The surface this nanobody covers on SdhE, a bacterial FAD assembly factor, is a short loop and the helices beside it, where a tryptophan and a glutamate lie near several hydrophobic side chains.

Target sequence: MSRFHNSYYKVLDLTDLKKKTLWQCRRGLWELDAILTPFVENHFQNLDINQQNLLIKLLSYEDIDIFDILVTKKQVDLDNEMTKLVNLILSKHLETTKESI

Starting nanobody: QVQLVETGGGLVQAGGSLRLSCAASGRTSSIFSMAWFRQAPGTEREFVALIGLLGSTKYADSVKGRFVISRDNDKNMAYLQMNSLKSEDTAIYYCGAAVHVLSRGPTSPEEYDYWGQGTQVTVSS

The two are predicted to dock like this:
């Protein structure tokens, strides 16, 4: 029960982190949840560790601040790395909502 | 404040198609979500479809696969493409706009701050 296999527990740790991150996507603001949940479900394991940490940091913000970052785009004081992550989230959302151009 | 004007209603045969438009004017930058509701005589206004600021959508089960909501934020327009129309789709269709962030219950008419006057859709058999 308490003995670890490193590669097996690395996989479980990543899966557990993804599950916890998915749980944190439940904000109760409808369009915010509609953007964040599919992003984590489909792309979390494709993020490097720095991007994963930035996403967890983003999810630690207040709901209205996350909304102003992602949806209204009123927040402009993000550092470069958070801006890159935000742009990635929005680009993946656009891919899921696009119609024929 | 926001004004909404629906167009595109009319008489159509069952199995046909119709496209509704909703033009928003006024303080349109305050709009977060736009929706279509409908009301048949003797019924309450029922949810049809909604679209968020970034294009997220939700549909009533009764219209999934037949109706497509879209919006053009640059033109302040929302559209409802209605295909495979049935007599049960006969109603006055209302465009609603939410200028507040929608919570987990975005299909309730009380969540929408502004309404158009409606456009009649009649589907004949």
């Amino acid at each position: 029960m308490s003995r670890f296999h490193n590669s097996y527990y690395k996989v479980l740790d990543l899966t557990d982190l993804k599950k916890k991150t998915l749980w944190q996507c439940r904000r109760g603001l409808w369009e915010l949840d509609a953007i964040l949940t599919p992003f984590v479900e489909n792309h979390f394991q494709n993020l490097d560790i720095n991007q994963q940490n930035l996403l967890i940091k983003l999810l630690s913000y207040e709901d209205i601040d996350i909304f102003d970052i992602l949806v209204t785009k009123k927040q402009v004081d993000l550092d470069n790395e958070m801006t890159k992550l935000v742009n990635l989230i929005l680009s993946k959302h656009l891919e899921t909502t696009k119609e024929s151009i | 404040q926001v004004q909404l004007v629906e167009t595109g209603g009319g008489l159509v045969q069952a199995g046909g198609s119709l496209r509704l438009s909703c033009a928003a004017s006024g303080r349109t930058s305050s709009i977060f979500s736009m929706a279509w509701f409908r009301q048949a005589p003797g019924t309450e206004r029922e949810f049809v479809a909604l679209i968020g600021l970034l294009g997220s959508t939700k549909y009533a089960d009764s219209v999934k696969g037949r109706f497509v909501i879209s919006r053009d934020n640059d033109k302040n327009m929302a559209y409802l493409q209605m295909n495979s129309l049935k007599s049960e789709d006969t109603a006055i269709y209302y465009c609603g706009a939410a200028v507040h962030v929608l919570s987990r219950g975005p299909t309730s008419p009380e969540e929408y701050d502004y309404w158009g006057q409606g456009t009649q859709v009649t589907v004949s058999s």

All structures and outcomes here are computed, and none has been confirmed by experiment. Residues are numbered sequentially along each chain, without an antibody numbering scheme. Every mutation is in the nanobody, and each mutant is built on and compared with the running best, initially the starting design.

The first mutant changes glycine 52 to tyrosine and serine 56 to histidine in CDR2, and ranks far worse. Gly52 lay just beside the target's Trp30 and Glu31, while Ser56 packed against both and hydrogen-bonded to Glu31. No reliable pose emerges, perhaps because two rings cannot fit where small residues sat.

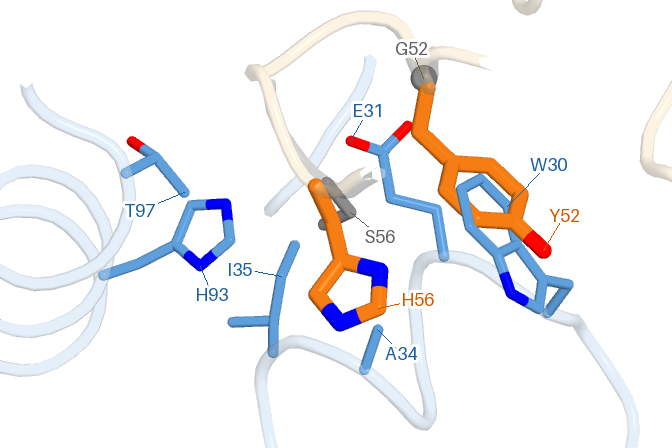
Tyr52 and His56, laid onto the earlier pose near the target's Trp30 and Glu31, with old side chains gray, new ones orange and target residues blue. In every panel, a dashed line is a polar contact in that particular model; some don't hold up in repeat predictions, and the text doesn't count them.

Changing valine 101 to glutamine and leucine 102 to arginine in CDR3 is computed to be unfavorable. Val101 rested on the target's Leu29 and Phe67, and Leu102 made a backbone hydrogen bond with Trp30. The new pose is uncertain, but polar side chains plausibly suit this hydrophobic patch poorly.

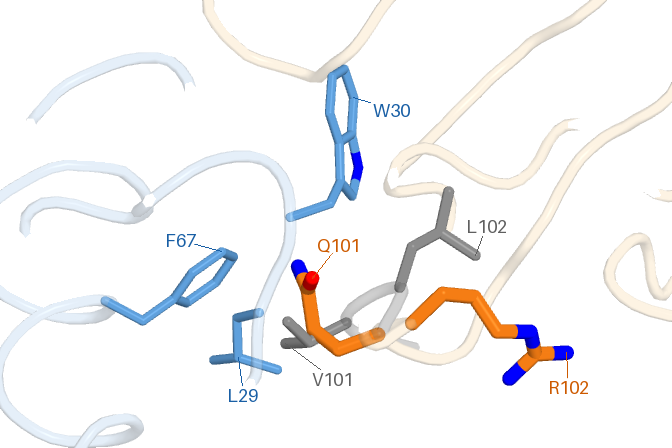
Gln101 and Arg102 with the target's Leu29, Trp30 and Phe67.

With serine 56 to tyrosine and lysine 58 to tryptophan, the modelled interface deteriorates sharply. Ser56 had bonded to the target's Glu31, and Lys58 only grazed Trp30. The nanobody can no longer be placed with confidence, so crowding is only a possible explanation.

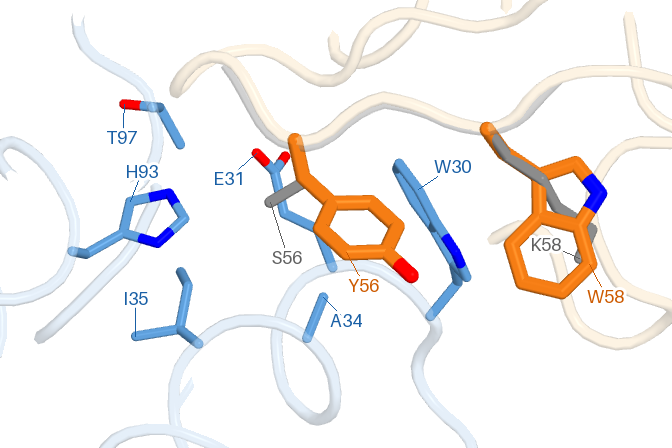
Tyr56 and Trp58, laid onto the earlier pose near the target's Trp30 and Glu31.

Serine 103 to threonine with arginine 104 to lysine ranks better and becomes the running best. Residue 103 still just brushes the target's Gly28, Leu29 and Trp30, while residue 104 loses its backbone hydrogen bond to Gly28. The nanobody's Leu102 gains packing against Trp30, and its Leu54 leaves Ile35. The added Trp30 contact may outweigh the losses.

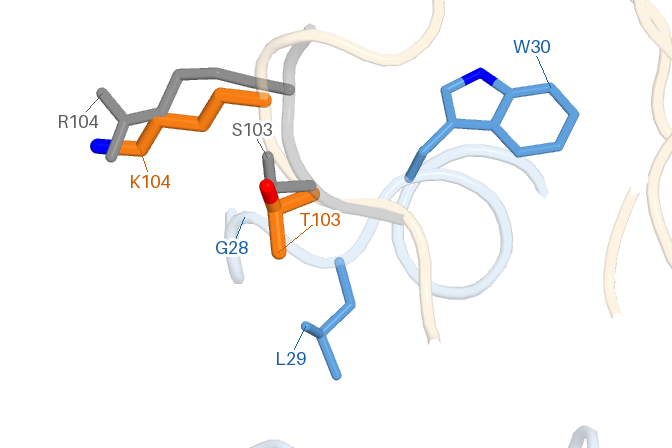
Thr103 and Lys104 beside the target's Gly28, Leu29 and Trp30.

The next mutant combines glycine 52 to alanine, serine 56 to alanine and valine 101 to proline. The modelled interface improves greatly, and all three are carried forward. Ala52 packs against the target's Trp30 and Glu31, which glycine hardly reached. Ala56 stays on Trp30 but gives up serine's hydrogen bonds to Glu31 and His93, and Pro101 keeps valine's contacts with Leu29 and Phe67. Elsewhere in the nanobody, Lys58 settles on Trp30 and Lys104 on Gly28, while Gly55 loses its bond to Glu31. Snug packing and a stiffer CDR3 may repay the lost bonds, though no single mutation can be credited.

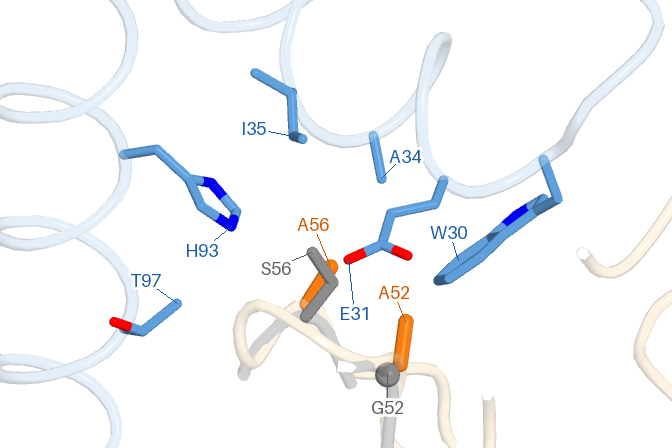
Ala52 and Ala56 near the target's Trp30 and Glu31.

Leucine 54 to lysine with alanine 56 to tyrosine is computed to be strongly unfavorable, with no dependable pose. Leu54 had packed on the target's Val71, its backbone bonding to Glu31 and His93. A charge at this hydrophobic contact could be responsible, as could a ring replacing the methyl beside Trp30.

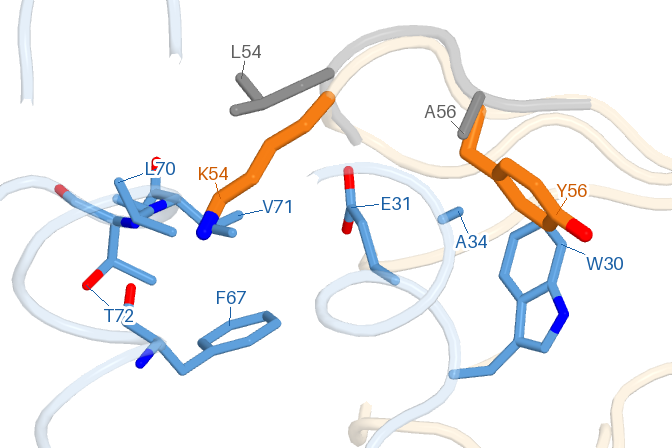
Lys54 and Tyr56, laid onto the earlier pose near the target's Trp30, Glu31 and Val71.

A mutant carrying leucine 50 to glutamine and lysine 58 to phenylalanine ranks far worse. Both positions still pack against the target's Trp30, and only the contact of the nanobody's Lys104 with Gly28 disappears. That explains little, although glutamine's amide may be a poorer partner for the tryptophan ring.

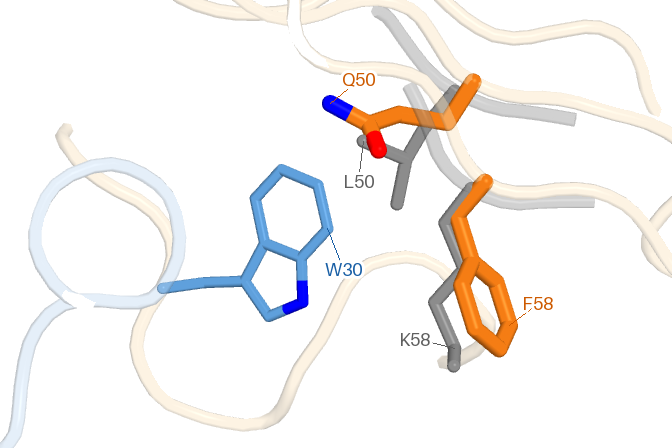
Gln50 and Phe58 against the target's Trp30.

Leucine 50 to methionine, leucine 54 to methionine and glycine 55 to aspartate together make the modelled interface deteriorate steeply. Met50 stays on the target's Trp30, Met54 adds packing on Ile35, Lys73 and His93, and Asp55 reaches Thr97. However, the backbones of nanobody residues 53 and 54 lose their bonds to Glu31, and Ala52 loses its packing. Leu102 picks up a bond to Glu31, but the new contacts apparently cannot replace the original CDR2 fit.

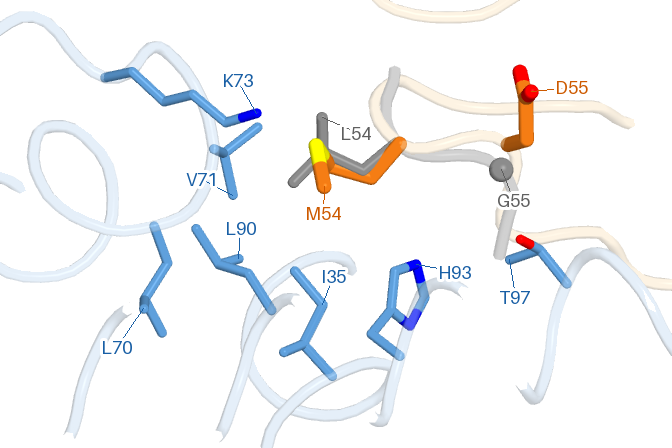
Met54 and Asp55 near the target's Ile35, Val71, Lys73, His93 and Thr97.

Combining leucine 50 to asparagine, threonine 57 to leucine and proline 106 to threonine is computed to be highly unfavorable. Residues 50 and 106 still touch the target's Trp30, and 57 remains peripheral, but the nanobody's Lys58 and Lys104 lose their packing. More polar neighbors may enclose the tryptophan less well.

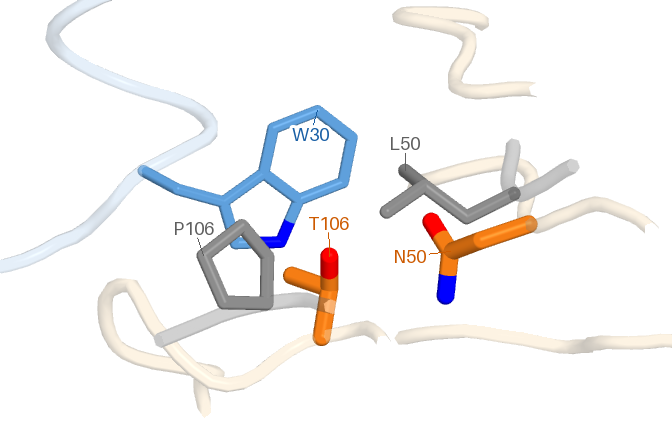
Asn50 and Thr106 around the target's Trp30.

With phenylalanine 32 to leucine in CDR1 and aspartate 113 to glutamine in CDR3, the modelled interface improves, giving a new running best. Leu32 packs on the target's Phe67 as phenylalanine did, and position 113 has no lasting target contact in either form. The nanobody's Ala52 even loses its packing on Trp30, so the contacts leave this gain unexplained.

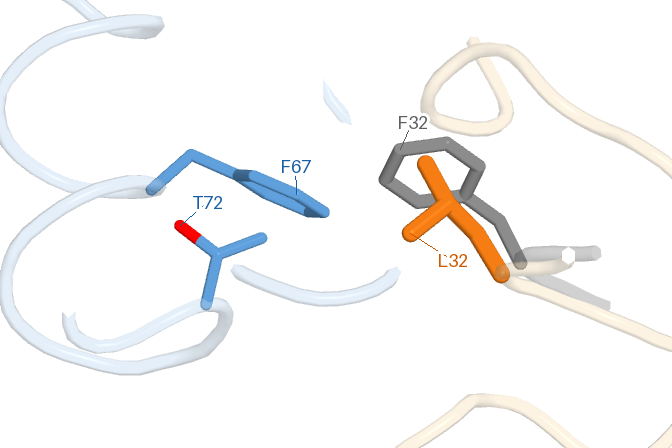
Leu32 with the target's Phe67 and Thr72.

Alanine 52 to glycine with alanine 56 to valine ranks worse. Val56 reaches beyond the target's Trp30 to Glu31 and Ala34, and the nanobody's Leu54 and Gly55 regain their contacts with Ile35 and Glu31, respectively. Yet Gly52 no longer packs on Glu31, and Lys58 comes off Trp30, losses that may matter more.

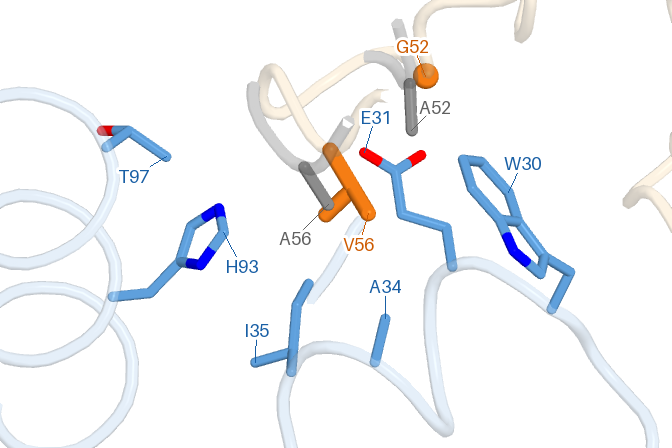
Gly52 and Val56 near the target's Trp30, Glu31 and Ala34.

The modelled interface deteriorates markedly with glycine 55 to asparagine and leucine 102 to histidine. Asn55 gains contact with the target's Thr97. His102 keeps the backbone bond to Trp30 but loses leucine's packing there, while the nanobody's Leu53 lets go of Glu31 and Lys104 of Gly28. Glycine may permit a backbone shape that CDR2 needs, though the lost packing could equally be the cause.

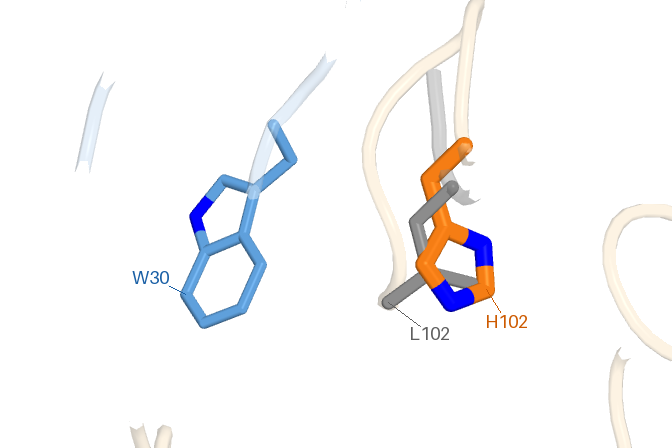
His102 beside the target's Trp30.

Alanine 56 to leucine with threonine 103 to valine ranks much worse. Leu56 extends from the target's Trp30 to Ala34, while Val103 remains marginal. The nanobody's Leu54 trades its hydrogen bond to His93 for packing, and Lys104 leaves Gly28. The larger residue at 56 may nudge CDR2 out of place.

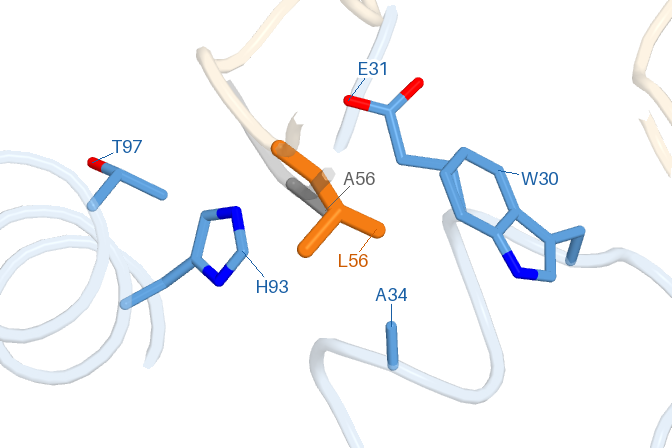
Leu56 near the target's Trp30, Ala34 and His93.

Pairing leucine 50 to tyrosine with alanine 56 to arginine is computed to be very unfavorable. Both original residues packed against the target's Trp30, and enlarging them leaves no trustworthy pose, consistent with limited room around that ring.

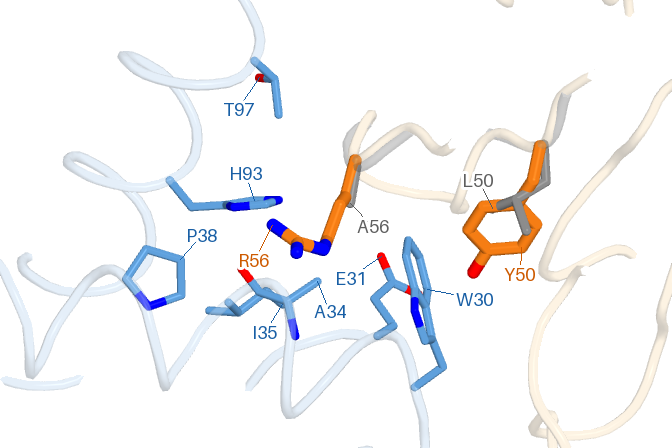
Tyr50 and Arg56, laid onto the earlier pose near the target's Trp30 and Glu31.

Lysine 104 to leucine with glutamate 110 to serine ranks worse. Leu104 packs on the target's Gly28 as lysine did, and position 110 makes no stable target contact before or after. The contacts offer no reason for the decline.

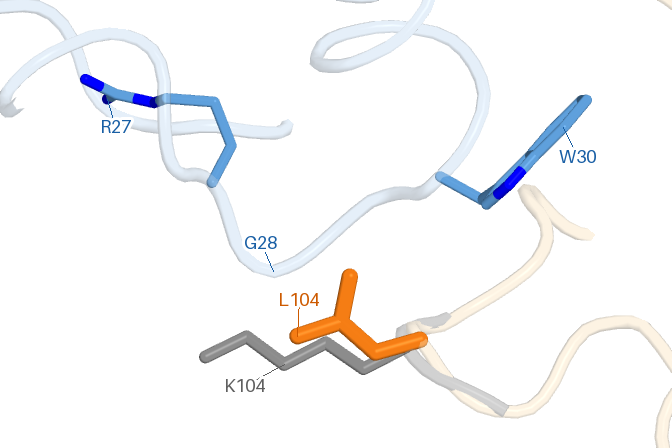
Leu104 near the target's Arg27, Gly28 and Trp30.

When alanine 52 to glycine accompanies threonine 103 to serine, the modelled interface deteriorates. Residue 103 touches the target only lightly either way. Gly52 gives up packing on the target's Glu31, and Lys58 again leaves Trp30. Both mutants that restore this glycine show these losses, suggesting that alanine's methyl helps seat CDR2.

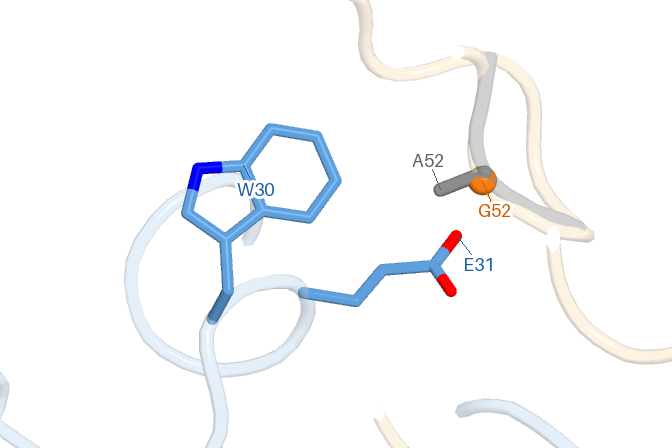
Gly52 beside the target's Trp30 and Glu31.

The best design overall is the mutant that introduced Leu32 and Gln113, which also carries Ala52, Ala56, Pro101, Thr103 and Lys104. It ranks far better than the start, and its interface is predicted with confidence.

Final nanobody: QVQLVETGGGLVQAGGSLRLSCAASGRTSSILSMAWFRQAPGTEREFVALIALLGATKYADSVKGRFVISRDNDKNMAYLQMNSLKSEDTAIYYCGAAVHPLTKGPTSPEEYQYWGQGTQVTVSS

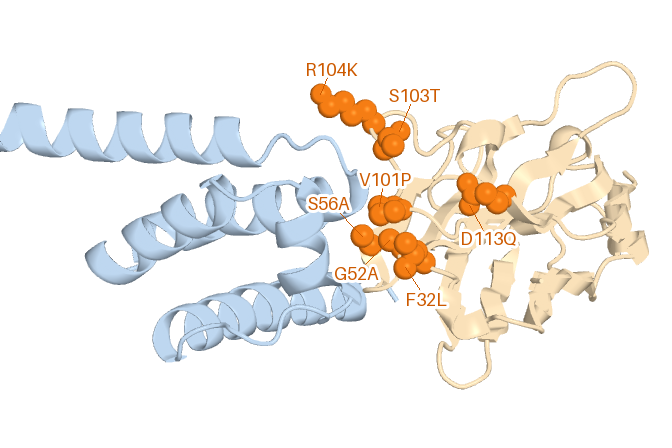
The final complex, with the target pale blue, the nanobody pale orange and side chains that differ from the start as orange spheres.

For this target, the predictions favor enclosing Trp30 with the nanobody's Leu50, Ala56, Lys58, Leu102 and Pro106, largely nonpolar contacts backed by a backbone hydrogen bond from residue 102. The target's Glu31 is met by Ala52 and the backbones of Leu53 and Leu54, with Leu54 also bonding to His93 and both leucines covering Val71. Compact hydrophobic residues, Leu32 and Pro101, suit the patch around the target's Phe67, while Lys104 rests on Gly28.

The predictions also favor alanine at nanobody positions 52 and 56, glycine at 55 and leucine at 50. They discourage bulk at 56, polar replacements at 50, 101, 102 and 106, and extra contacts that come at the expense of CDR2's backbone bonds. Since every mutant changes several residues, these preferences are inferred from combinations.